Side-chain changes in a minibinder against ribosomal protein uS17

The target is the bacterial small ribosomal subunit protein uS17.

Target sequence: MDEATQPQTPATESTRGTRKTRVGQVISSGMNKTIVVQTVTRVPHATFGKIVKQKKKFYAHDEESKAKAGDTVRIMETRPLSKLKRWRLVELVQK

Starting binder sequence: SELEREIARIERDMEPKFQRHARGSEAVEREGERKVARAGGAERRRLRRRYDRIEDRMEAAAQRELDPSVDRVEELKRRLARERAAAQQ

This is the structural model for those sequences.
Amino acid sequence: MDEATQPQTPATESTRGTRKTRVGQVISSGMNKTIVVQTVTRVPHATFGKIVKQKKKFYAHDEESKAKAGDTVRIMETRPLSKLKRWRLVELVQK
Amino acid sequence: SELEREIARIERDMEPKFQRHARGSEAVEREGERKVARAGGAERRRLRRRYDRIEDRMEAAAQRELDPSVDRVEELKRRLARERAAAQQ
Repeated sequence: MDEATQPQTPATESTRGTRKTRVGQVISSGMNKTIVVQTVTRVPHATFGKIVKQKKKFYAHDEESKAKAGDTVRIMETRPLSKLKRWRLVELVQK
Repeated sequence: SELEREIARIERDMEPKFQRHARGSEAVEREGERKVARAGGAERRRLRRRYDRIEDRMEAAAQRELDPSVDRVEELKRRLARERAAAQQ
């Protein structure tokens, strides 16, 4: 039934319809209209009896330069300026 | 403070590097999109793979150049926070 719907298929249909978002903390805001946002995920790989932090850095566009280092922000995947900067600031999660 | 000034200096030094990488990647992406749009069949798939590989290498190179600076800014900010907290105790 779902030759073309495979993708949105079913188990999948919801994954296509939304732009990816991430929530993280601004590490750097000193560049022009560009912020560096870092997410920290605790990896629950208890096999070794410890939790390991996994950090990822995202470069996001902040047209109005609203975010400052230390802010928690939401960024959203967007059609890009480049692969390096394919995220943009959507909102400040805390003031 | 000296830490704040150093952070600002690092961030100023990062910006031209970031902009060069961002502009280069954007140009390559546009070129790839244009060529893929004109191609068909197996050639289109081959071009997509080629440009994906080029762009991945460009992203990796940019991160390699910029990550040390981002990591240093993060470290300096943590040091500044520790010094502020200690001064309040």

All structures and effects on binding described here are computed predictions, not measurements.

1. Problem: With the starting binder as the baseline, what does F18V+D67Y do? Solution: Predicted affinity falls sharply. In the baseline, F18 on binder helix 1 nestles among target M31, T34, Y59, L84 and K85, while D67 on helix 2 only grazes target K57 and Y59. The variant cannot be placed reliably on the target. Valine is probably too small to fill the space left by the ring, but the bulky new tyrosine may share the blame.

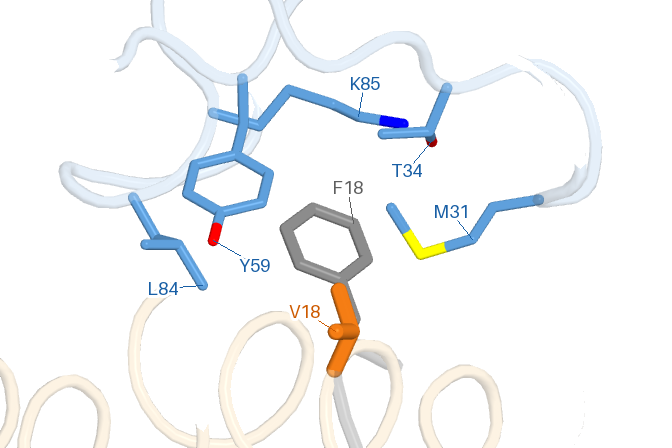
F18V, overlaid on the baseline pose, among target M31, T34, Y59, L84 and K85, with the old side chain gray, the new one orange and target residues blue. Only one of the repeated predictions is pictured each time, with dashes for its possible hydrogen bonds; a bond that most other predictions lack is treated as absent in the text.

2. Problem: How does E26M+V70Q compare with the baseline? Solution: It ranks worse. Binder E26 on helix 1 hardly reaches target S82, whereas V70 on helix 2 rests against target V36 and K57. The variant's own contacts are uncertain. A polar amide would plausibly suit that greasy spot less well than valine does, although this pair does not separate the two changes.

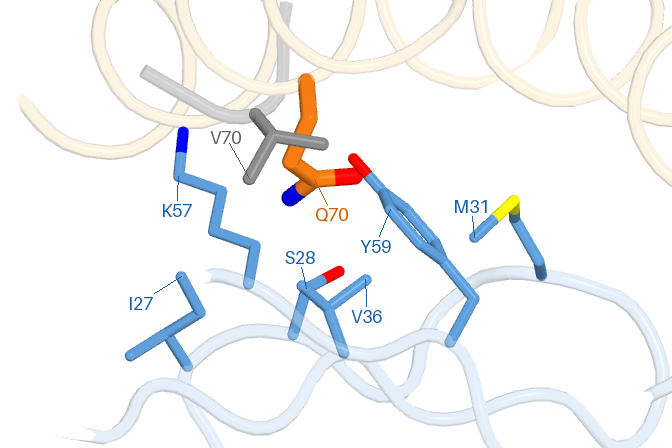
V70Q with target V36, K57 and neighboring residues.

3. Problem: What happens with F18Y, which adds a hydroxyl to the helix 1 ring? Solution: The change is predicted to be harmful. No dependable bound arrangement emerges for the tyrosine variant. Phenylalanine is closely surrounded by target residues, including M31, Y59 and L84, so the hydroxyl may lack either room or a hydrogen-bond partner.

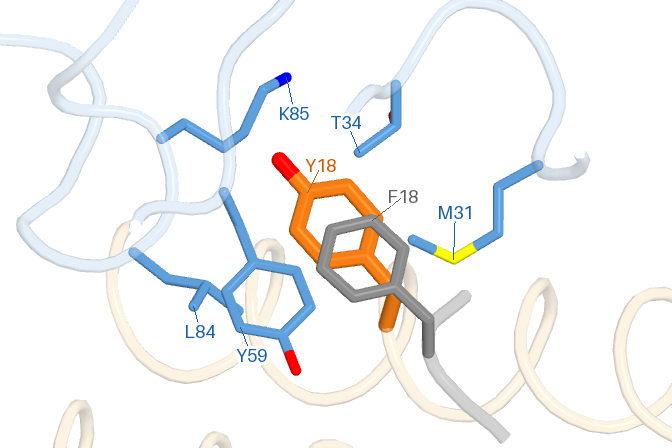
F18Y among target M31, T34, Y59, L84 and K85.

4. Problem: Does D67N, which swaps an acid for its amide on helix 2, make a difference? Solution: It is expected to reduce affinity. Binder D67 only brushes target K57 and Y59, and the variant has no trustworthy pose, so direct contacts do not explain the loss. One possibility is that the negative charge attracts the target lysine even without close contact.

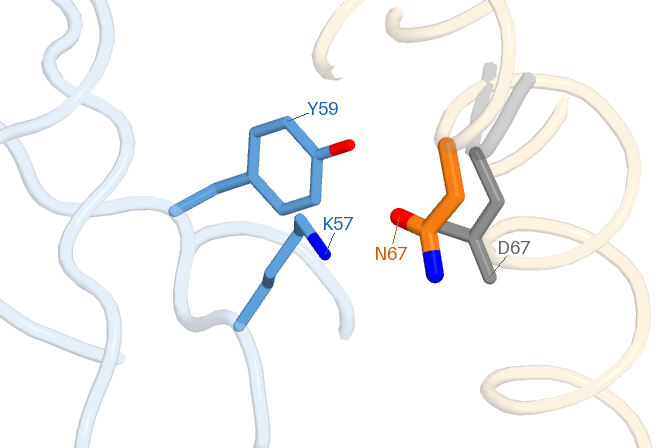
D67N beside target K57 and Y59.

5. Problem: What is the effect of E26D+V70L? Solution: Predicted affinity is about the same, and the starting binder remains the baseline. The shorter D26 has no consistent target partner, and L70 touches target V36 where valine touches both V36 and K57. Elsewhere, binder E11 gains a hydrogen bond to the backbone of target S29, while binder E74 loses its contact with target I27. These small shifts may cancel out.

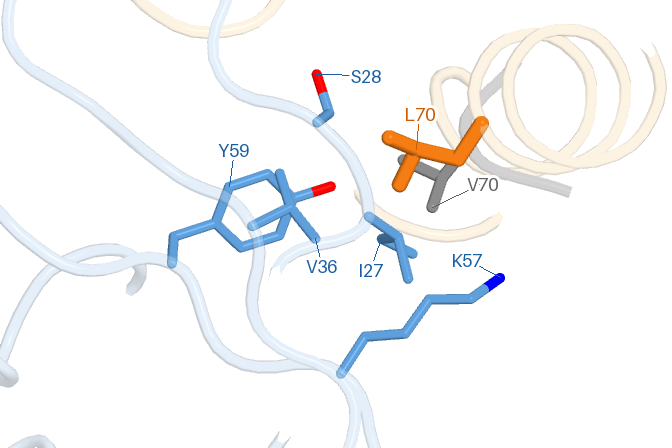
V70L with target I27, S28, V36, K57 and Y59.

6. Problem: How does the binder fare with F18R? Solution: It ranks far worse. The baseline ring lies against the hydrophobic side chains of target M31, Y59 and L84, and with arginine the binding mode becomes uncertain. A charged group is costly to bury in such a pocket, and the nearby target K85 may also repel it.

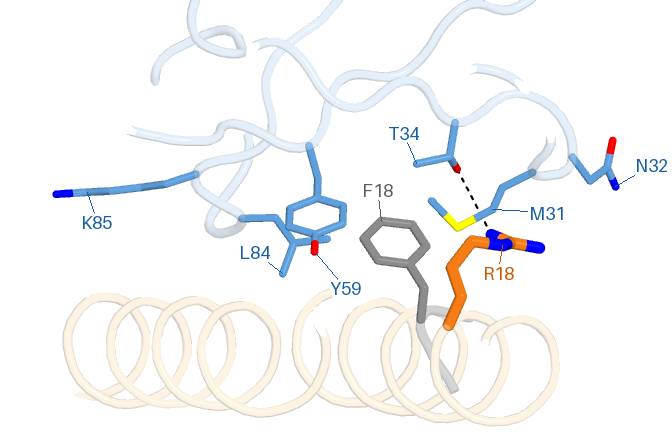
F18R among target M31, N32, T34, Y59, L84 and K85.

7. Problem: What follows from Q63H+V70L, both on helix 2? Solution: Predicted affinity rises sharply, and this variant becomes the baseline. Binder Q63 has no lasting contact, but H63 lies against target K57 and Y59, where a flat ring can meet both the lysine's carbon chain and the aromatic side chain. L70 keeps valine's contacts with target V36 and K57, and binder E59 now reaches target K83. Since V70L brings no net gain in variant 5, histidine is the likelier source of the improvement, but it is not tested alone and the two changes may cooperate.

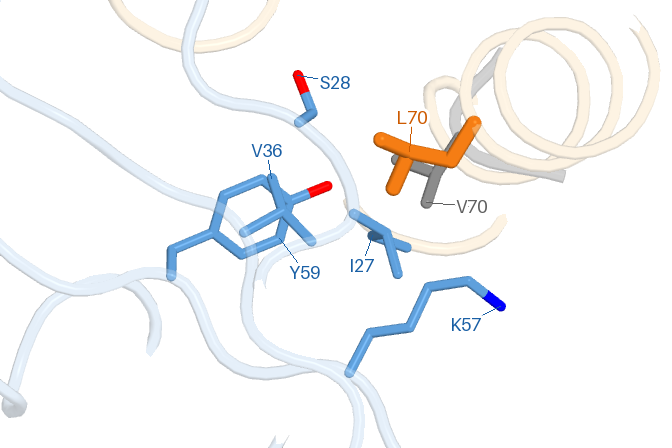
V70L with target V36, K57, Y59 and neighboring residues.

8. Problem: What does L70Q do to the new baseline? Solution: It is expected to reduce affinity greatly. Leucine covers target V36 and K57, whereas the glutamine variant finds no convincing placement. The two side chains are similar in size, so polarity is the likely cause. This single change supports the suspicion from variant 2 that binder position 70 needs a hydrophobic residue.

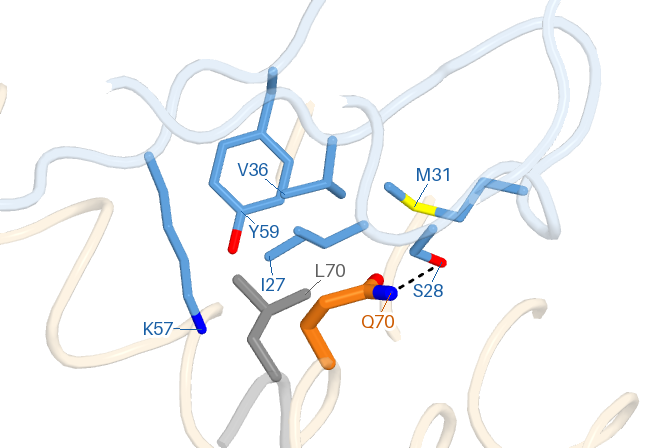
L70Q with target I27, S28, M31, V36, K57 and Y59.

9. Problem: Where does F18K rank? Solution: It ranks far worse than the baseline. The ring that bridges target M31, Y59 and L84 is gone, and the new contacts cannot be assigned with confidence. Lysine has a hydrocarbon stem, but it is narrow, flexible and charged at the tip, so it probably fits the pocket as poorly as arginine does.

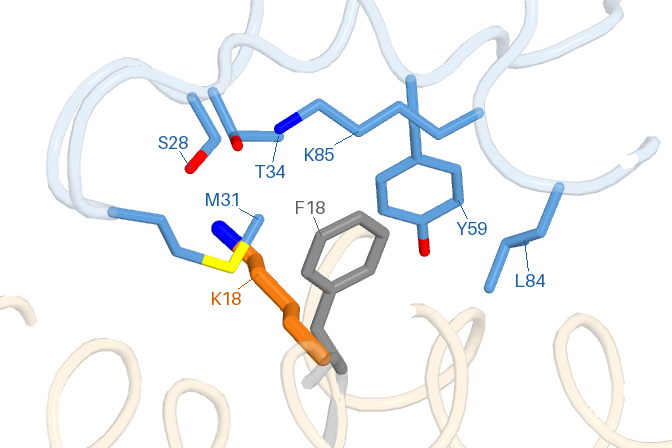
F18K, overlaid on the baseline pose, with target S28, M31, T34, Y59, L84 and K85.

10. Problem: What is predicted for F18L+D52A, one change on each helix? Solution: The pair is predicted to be very harmful. In the baseline, F18 fills its pocket and binder D52 forms a salt bridge with target K83; the variant yields no reliable complex. Leucine is hydrophobic but lacks the broad aromatic face, and alanine cannot pair with a charge. Either loss, or both, could account for the result.

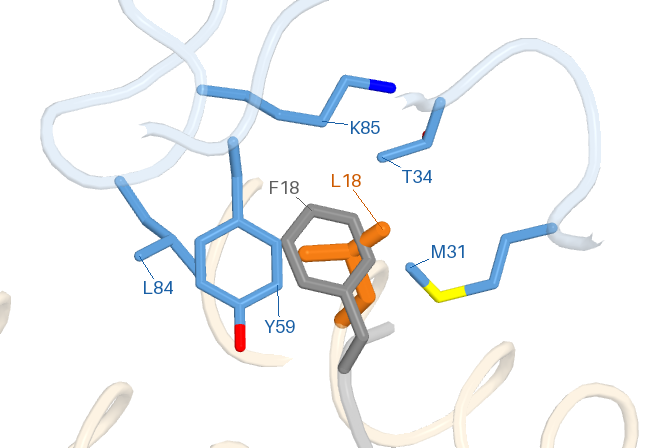
F18L among target M31, T34, Y59, L84 and K85.

11. Problem: How does K77N, farther along helix 2, affect the design? Solution: It is expected to enhance affinity and is carried into the baseline. Binder K77 hydrogen-bonds to the backbone of target I27 and leans on target A69, while the shorter N77 only skims both. Binder V73, a turn away, gains a contact with target S28. Removing the long lysine may let the helix settle more comfortably, though the contacts at position 77 do not themselves explain the gain.

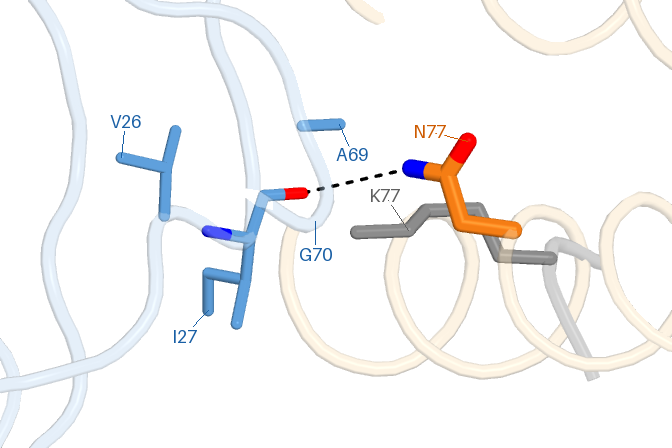
K77N near target V26, I27, A69 and G70.

12. Problem: What comes of F18I+D56E? Solution: Predicted affinity falls. Binder I18 still meets target M31 and Y59 but no longer reaches T34, L84 or K85. On helix 2, E56 only just reaches target K83, and the salt bridges to that lysine from binder positions 52 and 56 are both lost. The binder gains a hydrogen bond from S25 to the backbone of target K83, a salt bridge from D67 to target K57, and a contact from L70 to target Y59. These apparently fail to offset the partly emptied pocket and the lost charge pairs, whose separate costs are unknown.

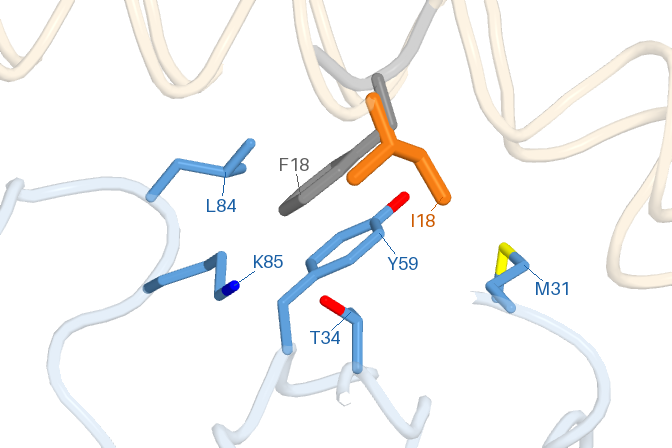
F18I among target M31, T34, Y59, L84 and K85.

13. Problem: What happens when A62W places a large aromatic side chain on helix 2? Solution: The variant ranks worse. Binder A62 sits against target L84, whereas W62 contacts target Y59 instead. Tryptophan may be too large for the space beside the leucine, and its new partner is already engaged by binder F18, H63 and L66, so the extra bulk may crowd the interface.

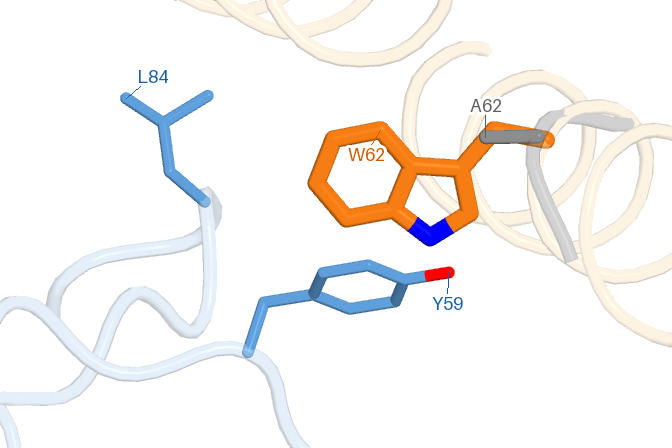
A62W beside target Y59 and L84.

14. Problem: How does L47I+A62N compare? Solution: The pair is predicted to be harmless but no improvement, so the baseline stays. Binder position 47 on helix 2 makes no persistent target contact with either side chain. N62 keeps the contact with target L84 and adds a hydrogen bond to target Y59, while binder E55 gains one to the backbone of target K83. The new bonds may only repay the cost of taking polar groups out of water.

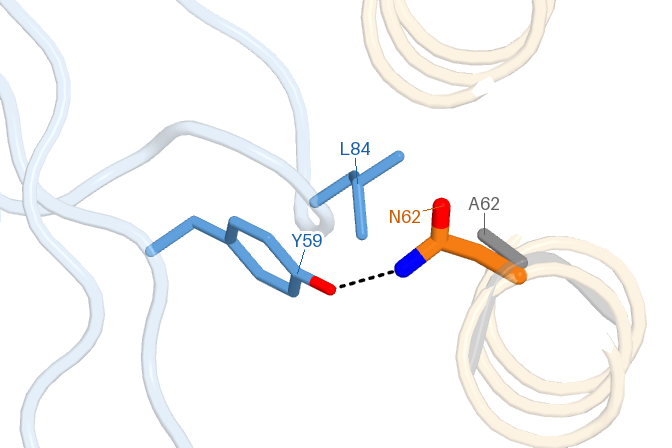
A62N beside target Y59 and L84.

15. Problem: What does shortening a helix 2 acid with E74D do? Solution: Predicted affinity is essentially unchanged, and the baseline keeps E74. Both acids touch target I27, but only glutamate hydrogen-bonds to target Q38. That bond appears to contribute little, perhaps because water readily replaces it.

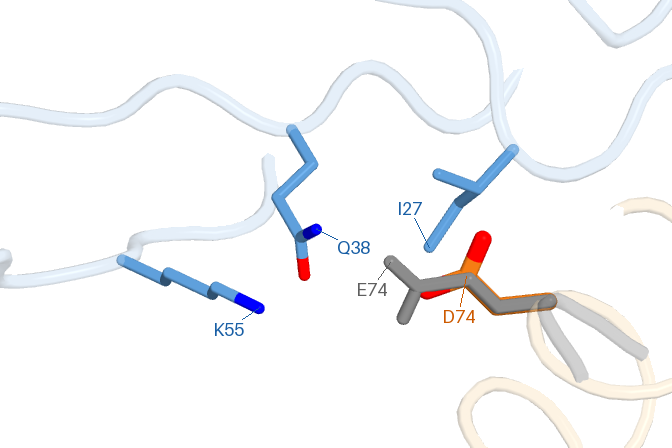
E74D near target I27, Q38 and K55.

16. Problem: What is the result of E11L on helix 1? Solution: Predicted affinity falls steeply. In the baseline, binder E11 hydrogen-bonds to target S28 and to the backbone of target S29 and G30. Leucine still touches G30 but can make none of these bonds, and the contact between binder V73 and target S28 also disappears. The carboxylate seems to anchor this target loop in a way that hydrophobic contact cannot.

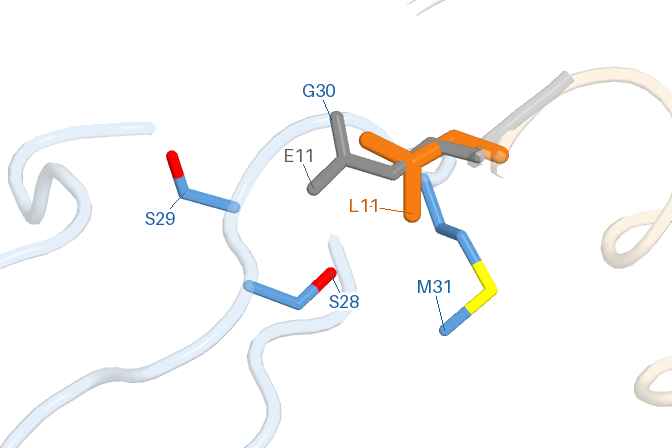
E11L beside target S28, S29, G30 and M31.

The best design overall is variant 11, which carries Q63H+V70L+K77N. It ranks far better than the starting binder, and its interface is predicted with confidence.

Final binder sequence: SELEREIARIERDMEPKFQRHARGSEAVEREGERKVARAGGAERRRLRRRYDRIEDRMEAAAHRELDPSLDRVEELNRRLARERAAAQQ

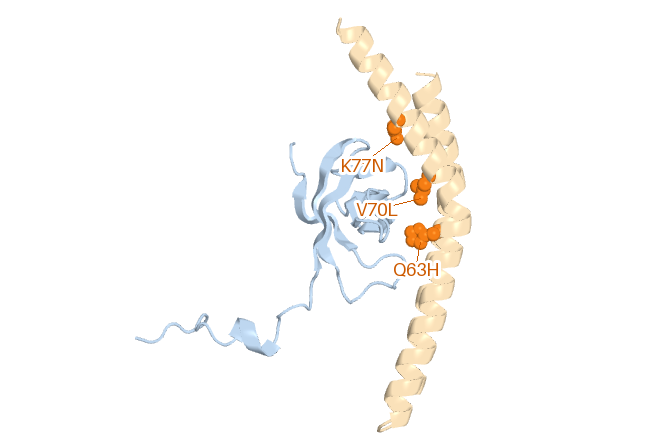
The whole final complex, with the target pale blue, the binder pale orange and the side chains that differ from the start as orange spheres.

What does this target want from a binder? On helix 1, the predictions favor phenylalanine at position 18, filling the pocket formed by target M31, T34, Y59, L84 and K85, and glutamate at position 11, hydrogen-bonding to target S28 through G30. On helix 2, they favor a hydrophobic residue at position 70 against target V36 and K57, with leucine there and histidine at 63 the best combination tried. Binder D52, D56 and D71 pair with target K83 and K57, although none is tested alone, and aspartate is preferred to asparagine at 67. Position 62 accepts alanine or asparagine, position 74 accepts either acid, and asparagine ranks above lysine at 77.

The predictions argue against tyrosine or a positive charge at binder position 18, and probably against smaller aliphatic residues there, which appear only alongside other changes. They also disfavor glutamine at 70, tryptophan at 62 and leucine in place of the hydrogen-bonding acid at 11.